# A minibinder against an Edaphobacter PEP-CTERM protein

A phenylalanine on one of the target's strands lies at the centre of this site, with more aromatic rings nearby and acidic loops to one side. The target is a PEP-CTERM protein-sorting domain-containing protein from Edaphobacter, and a 66-residue minibinder meets it with strands and loops. All structures and binding outcomes here are computed predictions, and none comes from an assay.

Target sequence: MKLGRFACLLALPAALTLTTLAAHADTFDWSLTGPAASLGGFPGTGSGTLTATQSTGDEWVINSITGTFDDSAITGLVKFEFSDNLLFPNSTFLDTDGLGFETANGTEVNVWSAYAPGSTDITPGNNYSEIVSGSGFGVGTFSLTPVAATPEPSTLVLFGTGLLSAAGVARRRSLRS

Starting binder: RVLKVIPLYDGFNAFLELDDGTVVAGKFKYDDPNAPPRYLVYNLTARTRIEEPSDELLQLFLDAAA

Folding the sequences together gives this model.
């Protein structure tokens, strides 16, 4: 008689209930725009989407980024310069370590905010800085806009399952380095 | 000479023009009060990172932000 197979079925429901408590991932439109090329302007510009999962409060962990930067496809997140890949959607969008990504042509980009997360008095024109490998260092505008999160239950469950798997692999979270 | 200083919550960015006309930029962070600041420096004229800036160059950045 095949008695061991029913024990496996009992374990699956517990795992599913844990996954439903773990994460909500959201999608955001991002853009990098800046003043005309000169001393102090962004070396490059781009736009696309990113996904992030709320960690605690307004601090979110960026999970993926796509789009284009200077007409090159973005291939993924990277640790470049000081980047920490944290997102603060309800305040400064980024911290002073900021977002890091790479492109298909091998360019690496780091973008950060001048202000601490939670700041509401942001001086216009000095909000964001950008470093581009092999190009330079300048200032400009980083914009972040939530994509309307119409709940589609099957999509959210599938995406949440994937994030839990990635979170288990990404245990190298040195948030205070 | 100092071209621009952008204060950060925990440091600064600065852009300098050196005596020979070279433009450099730096980011300095004071996120450990018991250690020297973390920094990165770029030669914007040459479009290269300066991996080991001289103490004189570092002091120019620190003086600009003072």
């Amino acid at each position: 008689m095949k008695l061991g197979r029913f024990a496996c079925l009992l374990a699956l429901p517990a795992a599913l209930t844990l996954t439903t408590l773990a994460a909500h991932a959201d999608t955001f439109d991002w853009s990098l725009t800046g003043p005309a090329a000169s001393l102090g302007g962004f070396p490059g510009t781009g736009s696309g989407t990113l996904t992030a999962t709320q960690s605690t409060g307004d601090e979110w962990v960026i999970n993926s980024i796509t789009g284009t930067f200077d007409d090159s496809a973005i291939t993924g997140l990277v640790k470049f310069e000081f980047s920490d890949n944290l997102l603060f959607p309800n305040s400064t969008f980024l911290d002073t370590d900021g977002l890091g990504f790479e492109t298909a042509n091998g360019t690496e980009v780091n973008v950060w905010s001048a202000y601490a997360p939670g700041s509401t008095d942001i001086t216009p024109g000095n909000n964001y800085s950008e470093i581009v490998s092999g190009s330079g260092f300048g200032v400009g505008t980083f914009s972040l806009t939530p994509v309307a999160a119409t709940p589609e239950p099957s999509t959210l469950v599938l995406f949440g399952t994937g994030l839990l798997s990635a979170a288990g692999v990404a245990r190298r979270r040195s948030l205070r380095s | 000479r100092v071209l621009k200083v952008i204060p950060l919550y925990d440091g600064f960015n600065a852009f300098l023009e050196l005596d020979d006309g070279t433009v450099v930029a730096g980011k300095f962070k004071y996120d450990d009060p018991n250690a020297p600041p973390r920094y990165l420096v770029y030669n914007l004229t040459a479009r290269t990172r300066i991996e080991e800036p001289s103490d004189e160059l570092l002091q120019l950045f620190l003086d600009a932000a003072a």

Each mutant is compared with the parent sequence, the best design up to that point. Edited residues always belong to the binder.

## The acidic loops and the aromatic patch

K29H with R38N is predicted to bind far more weakly. In the parent sequence, K29 on strand 3 and R38 on strand 4 both lie against target F82 and form salt bridges with target D97, and K29 also hydrogen-bonds to target T96. The mutant has no reliable modelled pose, plausibly because its shorter, largely neutral side chains cannot replace those charge pairs.

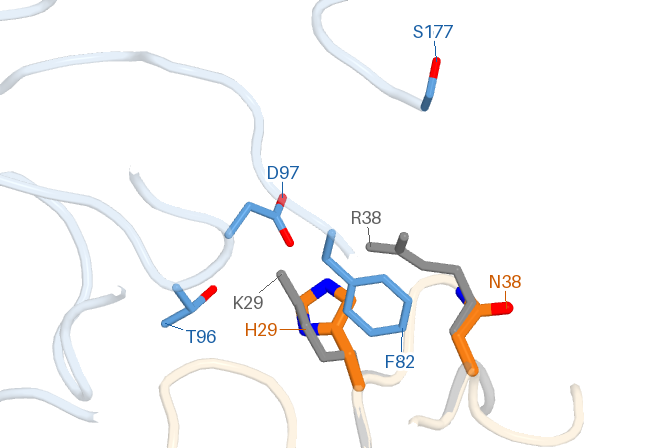
K29H and R38N near target F82, T96 and D97, with old side chains in gray, new ones in orange and target residues in blue. Dashes in these pictures mark polar contacts in a single prediction; the description keeps to bonds found in a majority of the models.

Pairing L3F with A25N makes predicted binding far weaker. L3 on strand 1 originally touches target L39, and A25 on strand 3 rests on the central phenylalanine, F137. A polar amide may fit poorly against that ring, but the mutant's placement is uncertain and either edit could be responsible.

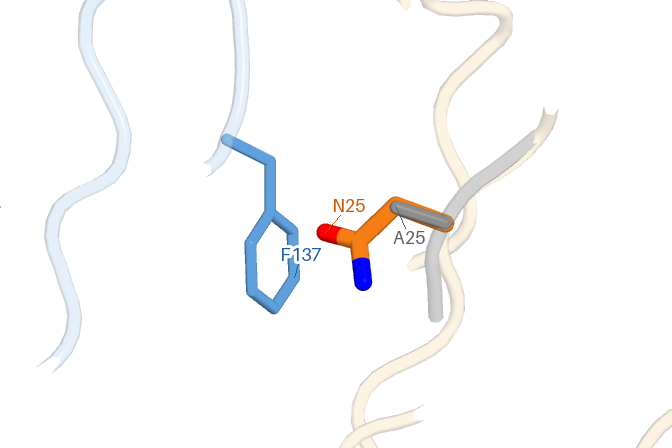
A25N beside target F137.

The K27Q, D31E mutant is also expected to bind far more weakly. K27 on strand 3 runs along target F82, W112 and F137 and hydrogen-bonds to the backbone of T96, whereas loop residue D31 has no steady partner. No clear pose emerges, but losing the lysine is the likelier cause.

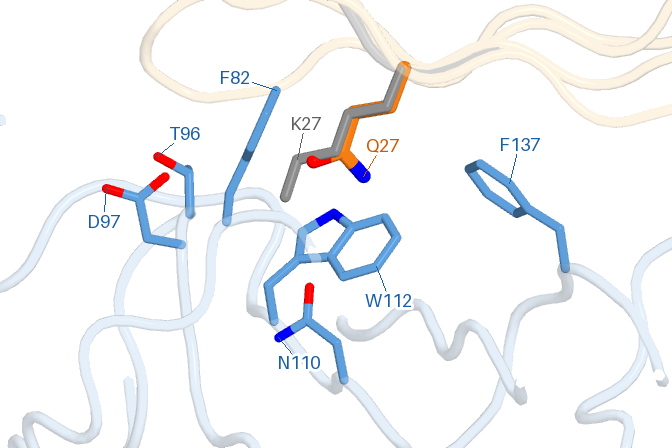
K27Q among target F82, T96, W112 and F137.

With I6P, L8F, Y42A and R47Y, the binder is predicted to bind far more weakly. Before the edits, I6 on strand 1 touches target V139, loop residue L8 touches target A114, and R47 on strand 5 touches target S135. Y42 on strand 4 covers target I131 and hydrogen-bonds to E81. Proline may disturb the strand, and alanine removes the tyrosine's ring and hydroxyl, though there is no dependable complex to check this against.

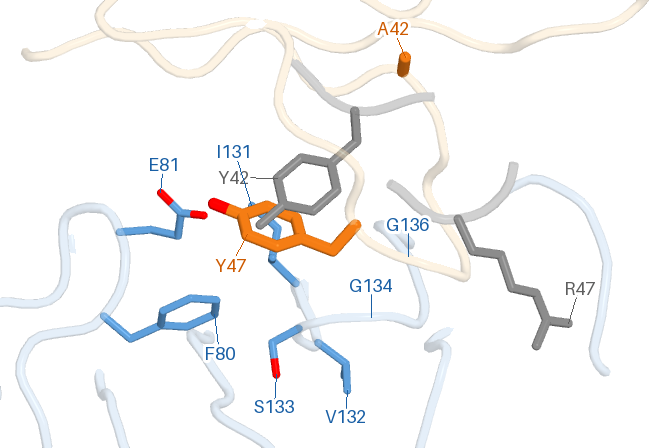
R47Y and Y42A near target E81, I131 and G136.

G26M plus R38E is predicted to bind more weakly. G26 on strand 3 only grazes target F137, so methionine may lack room, and glutamate puts a negative charge where R38 pairs with target D97. Both crowding and repulsion are inferences, since the new pose is uncertain. The starting binder remains the parent sequence.

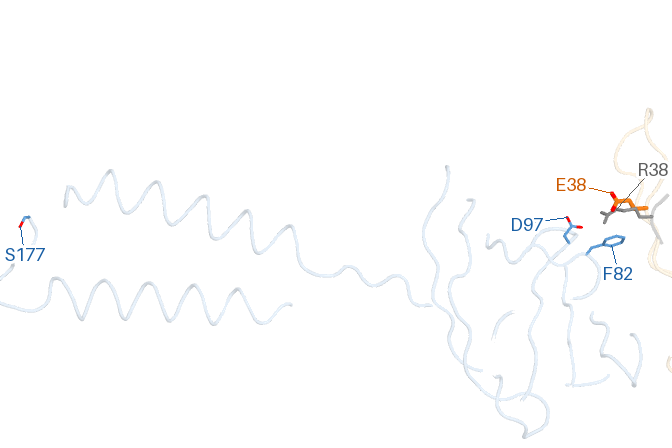
R38E near target F82 and D97.

## The strand around target F137

F15W with G26A is predicted to bind more tightly, and both edits carry forward. F15 on strand 2 contacts target L39 and F137. Tryptophan gives up L39, spreads along target F137, G138 and V139, and hydrogen-bonds to the F137 backbone. Its broad ring and NH group seem suited to a flat, glycine-containing stretch. A26 still only brushes F137, which points to tryptophan as the cause, although neither edit is tested alone.

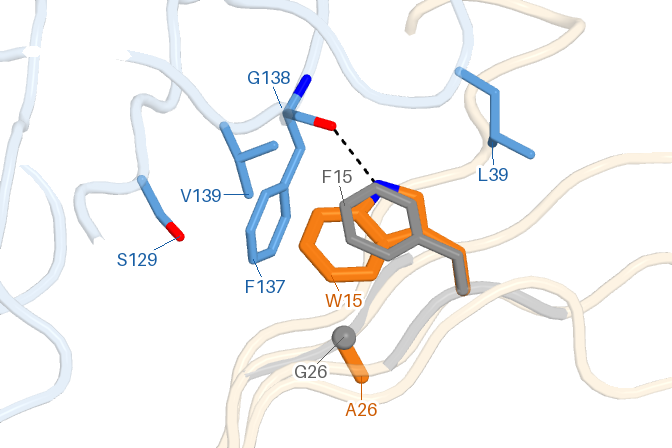
F15W and G26A near target L39, F137, G138 and V139.

Adding N13E and L44Q tightens predicted binding again and gives the next parent sequence. On strand 2, E13 keeps the asparagine's contact with target W112 and hydrogen bond to S129, and adds a hydrogen bond to W112. Loop residue Q44 lies on target G136 and F137 as leucine does, but also bonds to the F137 backbone. Binder W15 loses its own bond to that backbone and gains target G40, binder W15 and I6 both leave V139, and binder Y42 reaches G136 and F137. The new contacts may outweigh these losses.

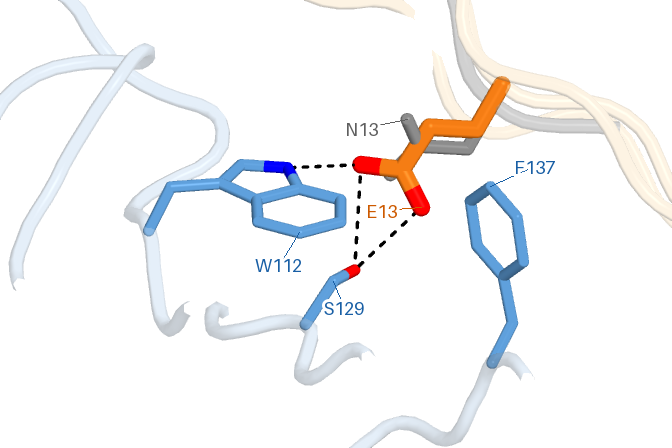
N13E beside target W112, S129 and F137.

## The polar rim and the loop at target A114

A mutant carrying K29R, N43L, Q44E and R49M is predicted to bind far more weakly. Methionine cannot keep the salt bridge from R49, on strand 5, to target E81, and glutamate lacks the amide that Q44 offers the F137 backbone. Arginine retains the charge K29 presents to target D97, while N43 on strand 4 has no lasting contact. Without a trustworthy pose, the cause stays open.

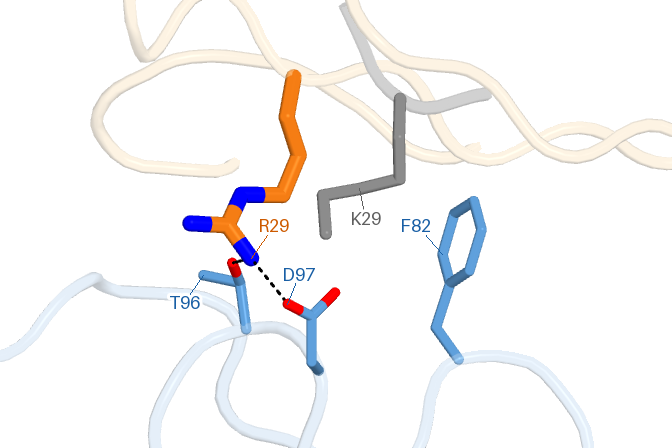
K29R near target F82, T96 and D97.

Far weaker binding is also predicted for E13L, K29H, Q44W and R47L together. In the parent sequence, these positions hydrogen-bond to target W112 and S129, T96, the F137 backbone and S135, respectively, and K29 pairs with target D97. Disturbing so much polar chemistry may explain why the mutant finds no settled position.

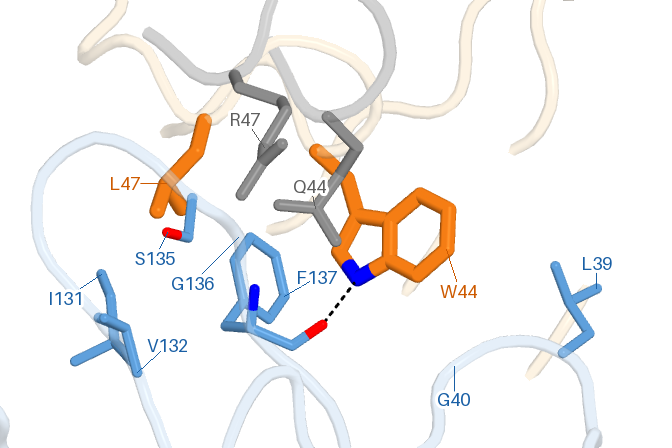
Q44W and R47L near target S135, G136 and F137.

L8S with K27V is expected to bind far more weakly. Serine offers target A114 less nonpolar surface than leucine. Valine is probably too short to span the target's aromatic rings, and its side chain cannot bond to the T96 backbone. The modelled complex is too uncertain to confirm either effect.

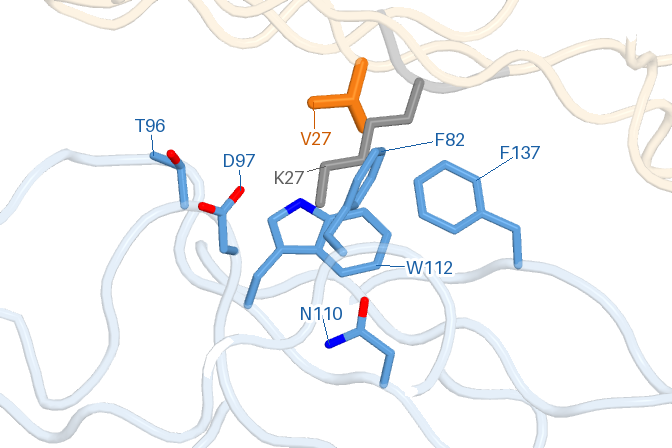
K27V among target F82, T96, W112 and F137.

For L8E with R47M, predicted binding is again far weaker. E8 still touches target A114 and even gains a hydrogen bond to W112, while M47 stays against target S135 but loses its hydrogen bond. Binder W15 also slips off target G40 and G138. These losses, or the cost of partly burying a charge, may exceed the value of the new bond.

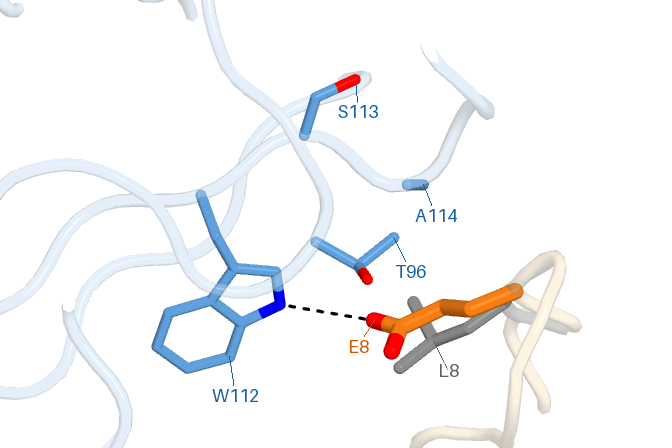
L8E near target T96, W112 and A114.

Combining Y9H, R38K, N43D and Q44H gives a mutant predicted to bind far more weakly. Loop residue H9 keeps contact with target A116 but loses the backbone hydrogen bond to A114. K38 stays on target F82 without the salt bridge to D97, suggesting that arginine's reach matters as well as its charge. H44 keeps the bond to the F137 backbone but not the packing around it, and D43 has no steady partner. Binder W15 and K27 lose packing too, so the damage appears widely spread.

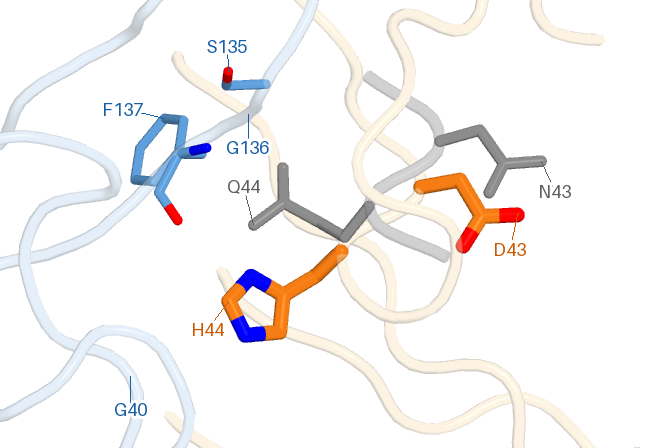
Q44H and N43D near target S135, G136 and F137.

## The surface around target F82

L40V with L60Q is predicted to bind more tightly and becomes the parent sequence. On strand 4, the smaller valine keeps target E81 and F82 but lets go of I131 and F137. Position 60, in the helix, has no steady target contact before or after. Binder E13 trades its contacts with W112 for packing against F137. These contacts do not explain the gain.

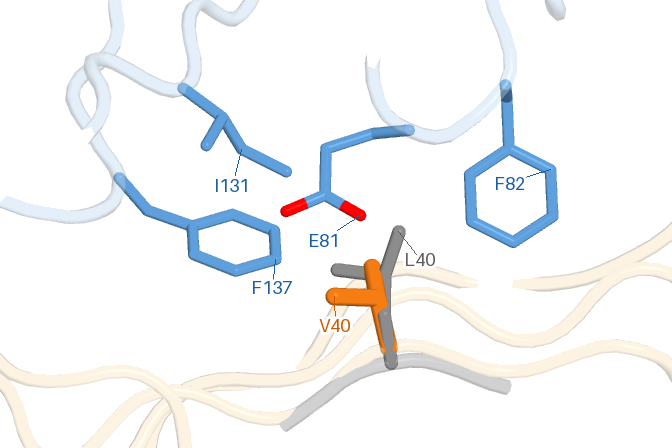
L40V near target E81, F82, I131 and F137.

The K27R, Y39G mutant is predicted to bind far more weakly. Arginine covers the same aromatic rings as lysine, but hydrogen-bonds to target N110 instead of the T96 backbone, and binder D10 comes close to the like-charged target D97. Position 39 only skims target F82 either way, though glycine there may loosen strand 4.

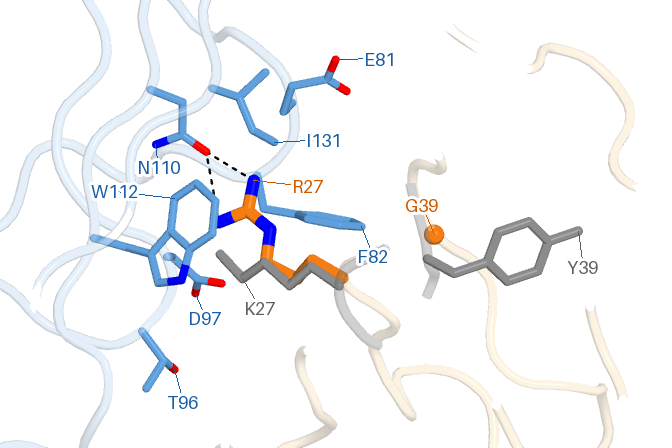
K27R and Y39G near target F82, T96, N110 and W112.

## The edge strand and the centre of the sheet

Tighter binding is predicted for K4M, P7R, Y9G and N34D, and all four edits are kept. On strand 1, M4 settles against target V139, which lysine only grazes, and binder I6 gains contact with target A114. R7 hardly reaches A114, like the proline it replaces, and loop residue D34 makes no steady contact. G9 gives up the tyrosine's packing on target T96 and A116. A better seated first strand may compensate, but no single edit can take the credit.

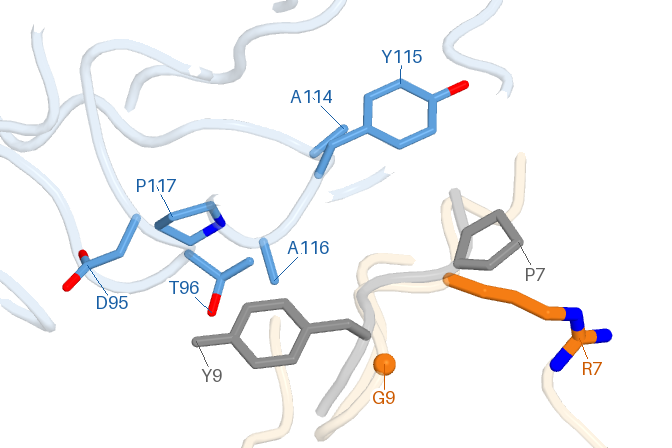
Y9G and P7R near target T96, A114 and A116.

E13A, A25E, D31L and R47E yield a mutant expected to bind far more weakly. Alanine cannot make the hydrogen bond from E13 to target S129, A25E puts a charge where the binder meets F137, and R47E replaces the partner of target S135. D31L removes a like charge near target D97, but any benefit seems overwhelmed. The mutant has no reliable pose to test these readings.

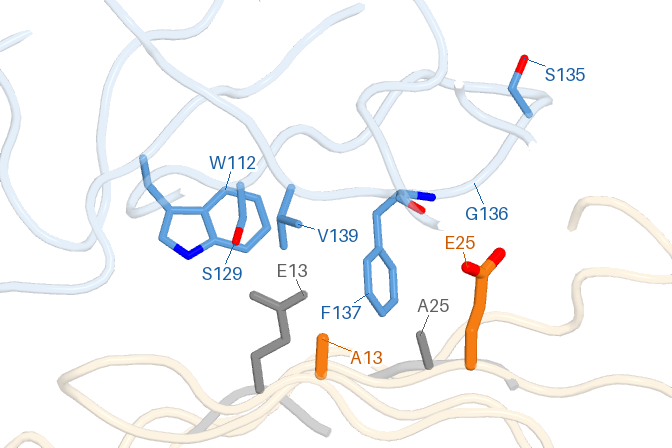
A25E and E13A near target W112, S129 and F137.

## What the target wants from a binder

The best design carries K4M, P7R, Y9G, N13E, F15W, G26A, N34D, L40V, L44Q and L60Q. It is predicted to bind far more tightly than the starting binder, with a confidently modelled interface.

Final binder: RVLMVIRLGDGFEAWLELDDGTVVAAKFKYDDPDAPPRYVVYNQTARTRIEEPSDELLQQFLDAAA

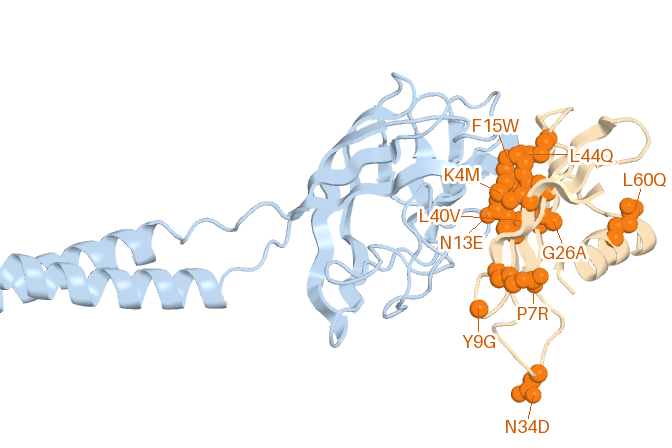
The final complex, with the target in pale blue, the binder in pale orange and side chains that differ from the start as orange spheres.

The predictions favor a binder that surrounds target F137 with a broad ring at W15, a small nonpolar residue at A25 and the long chain of K27, which also crosses target F82 and W112. Binder V40 and Y42 extend this packing, while nonpolar M4, I6 and L8 cover target V139 and A114. Around that core, the predictions favor hydrogen bonds from binder E13 to S129, Q44 to the F137 backbone and R47 to S135. The target's acidic loops call for positive partners: K29 and R38 for D97, and R49 for E81.

The predictions argue against removing those positive charges, replacing K27, or placing polar side chains at binder positions 8 and 25. Every mutant combines edits, so these preferences are inferred from recurring patterns and are not established position by position.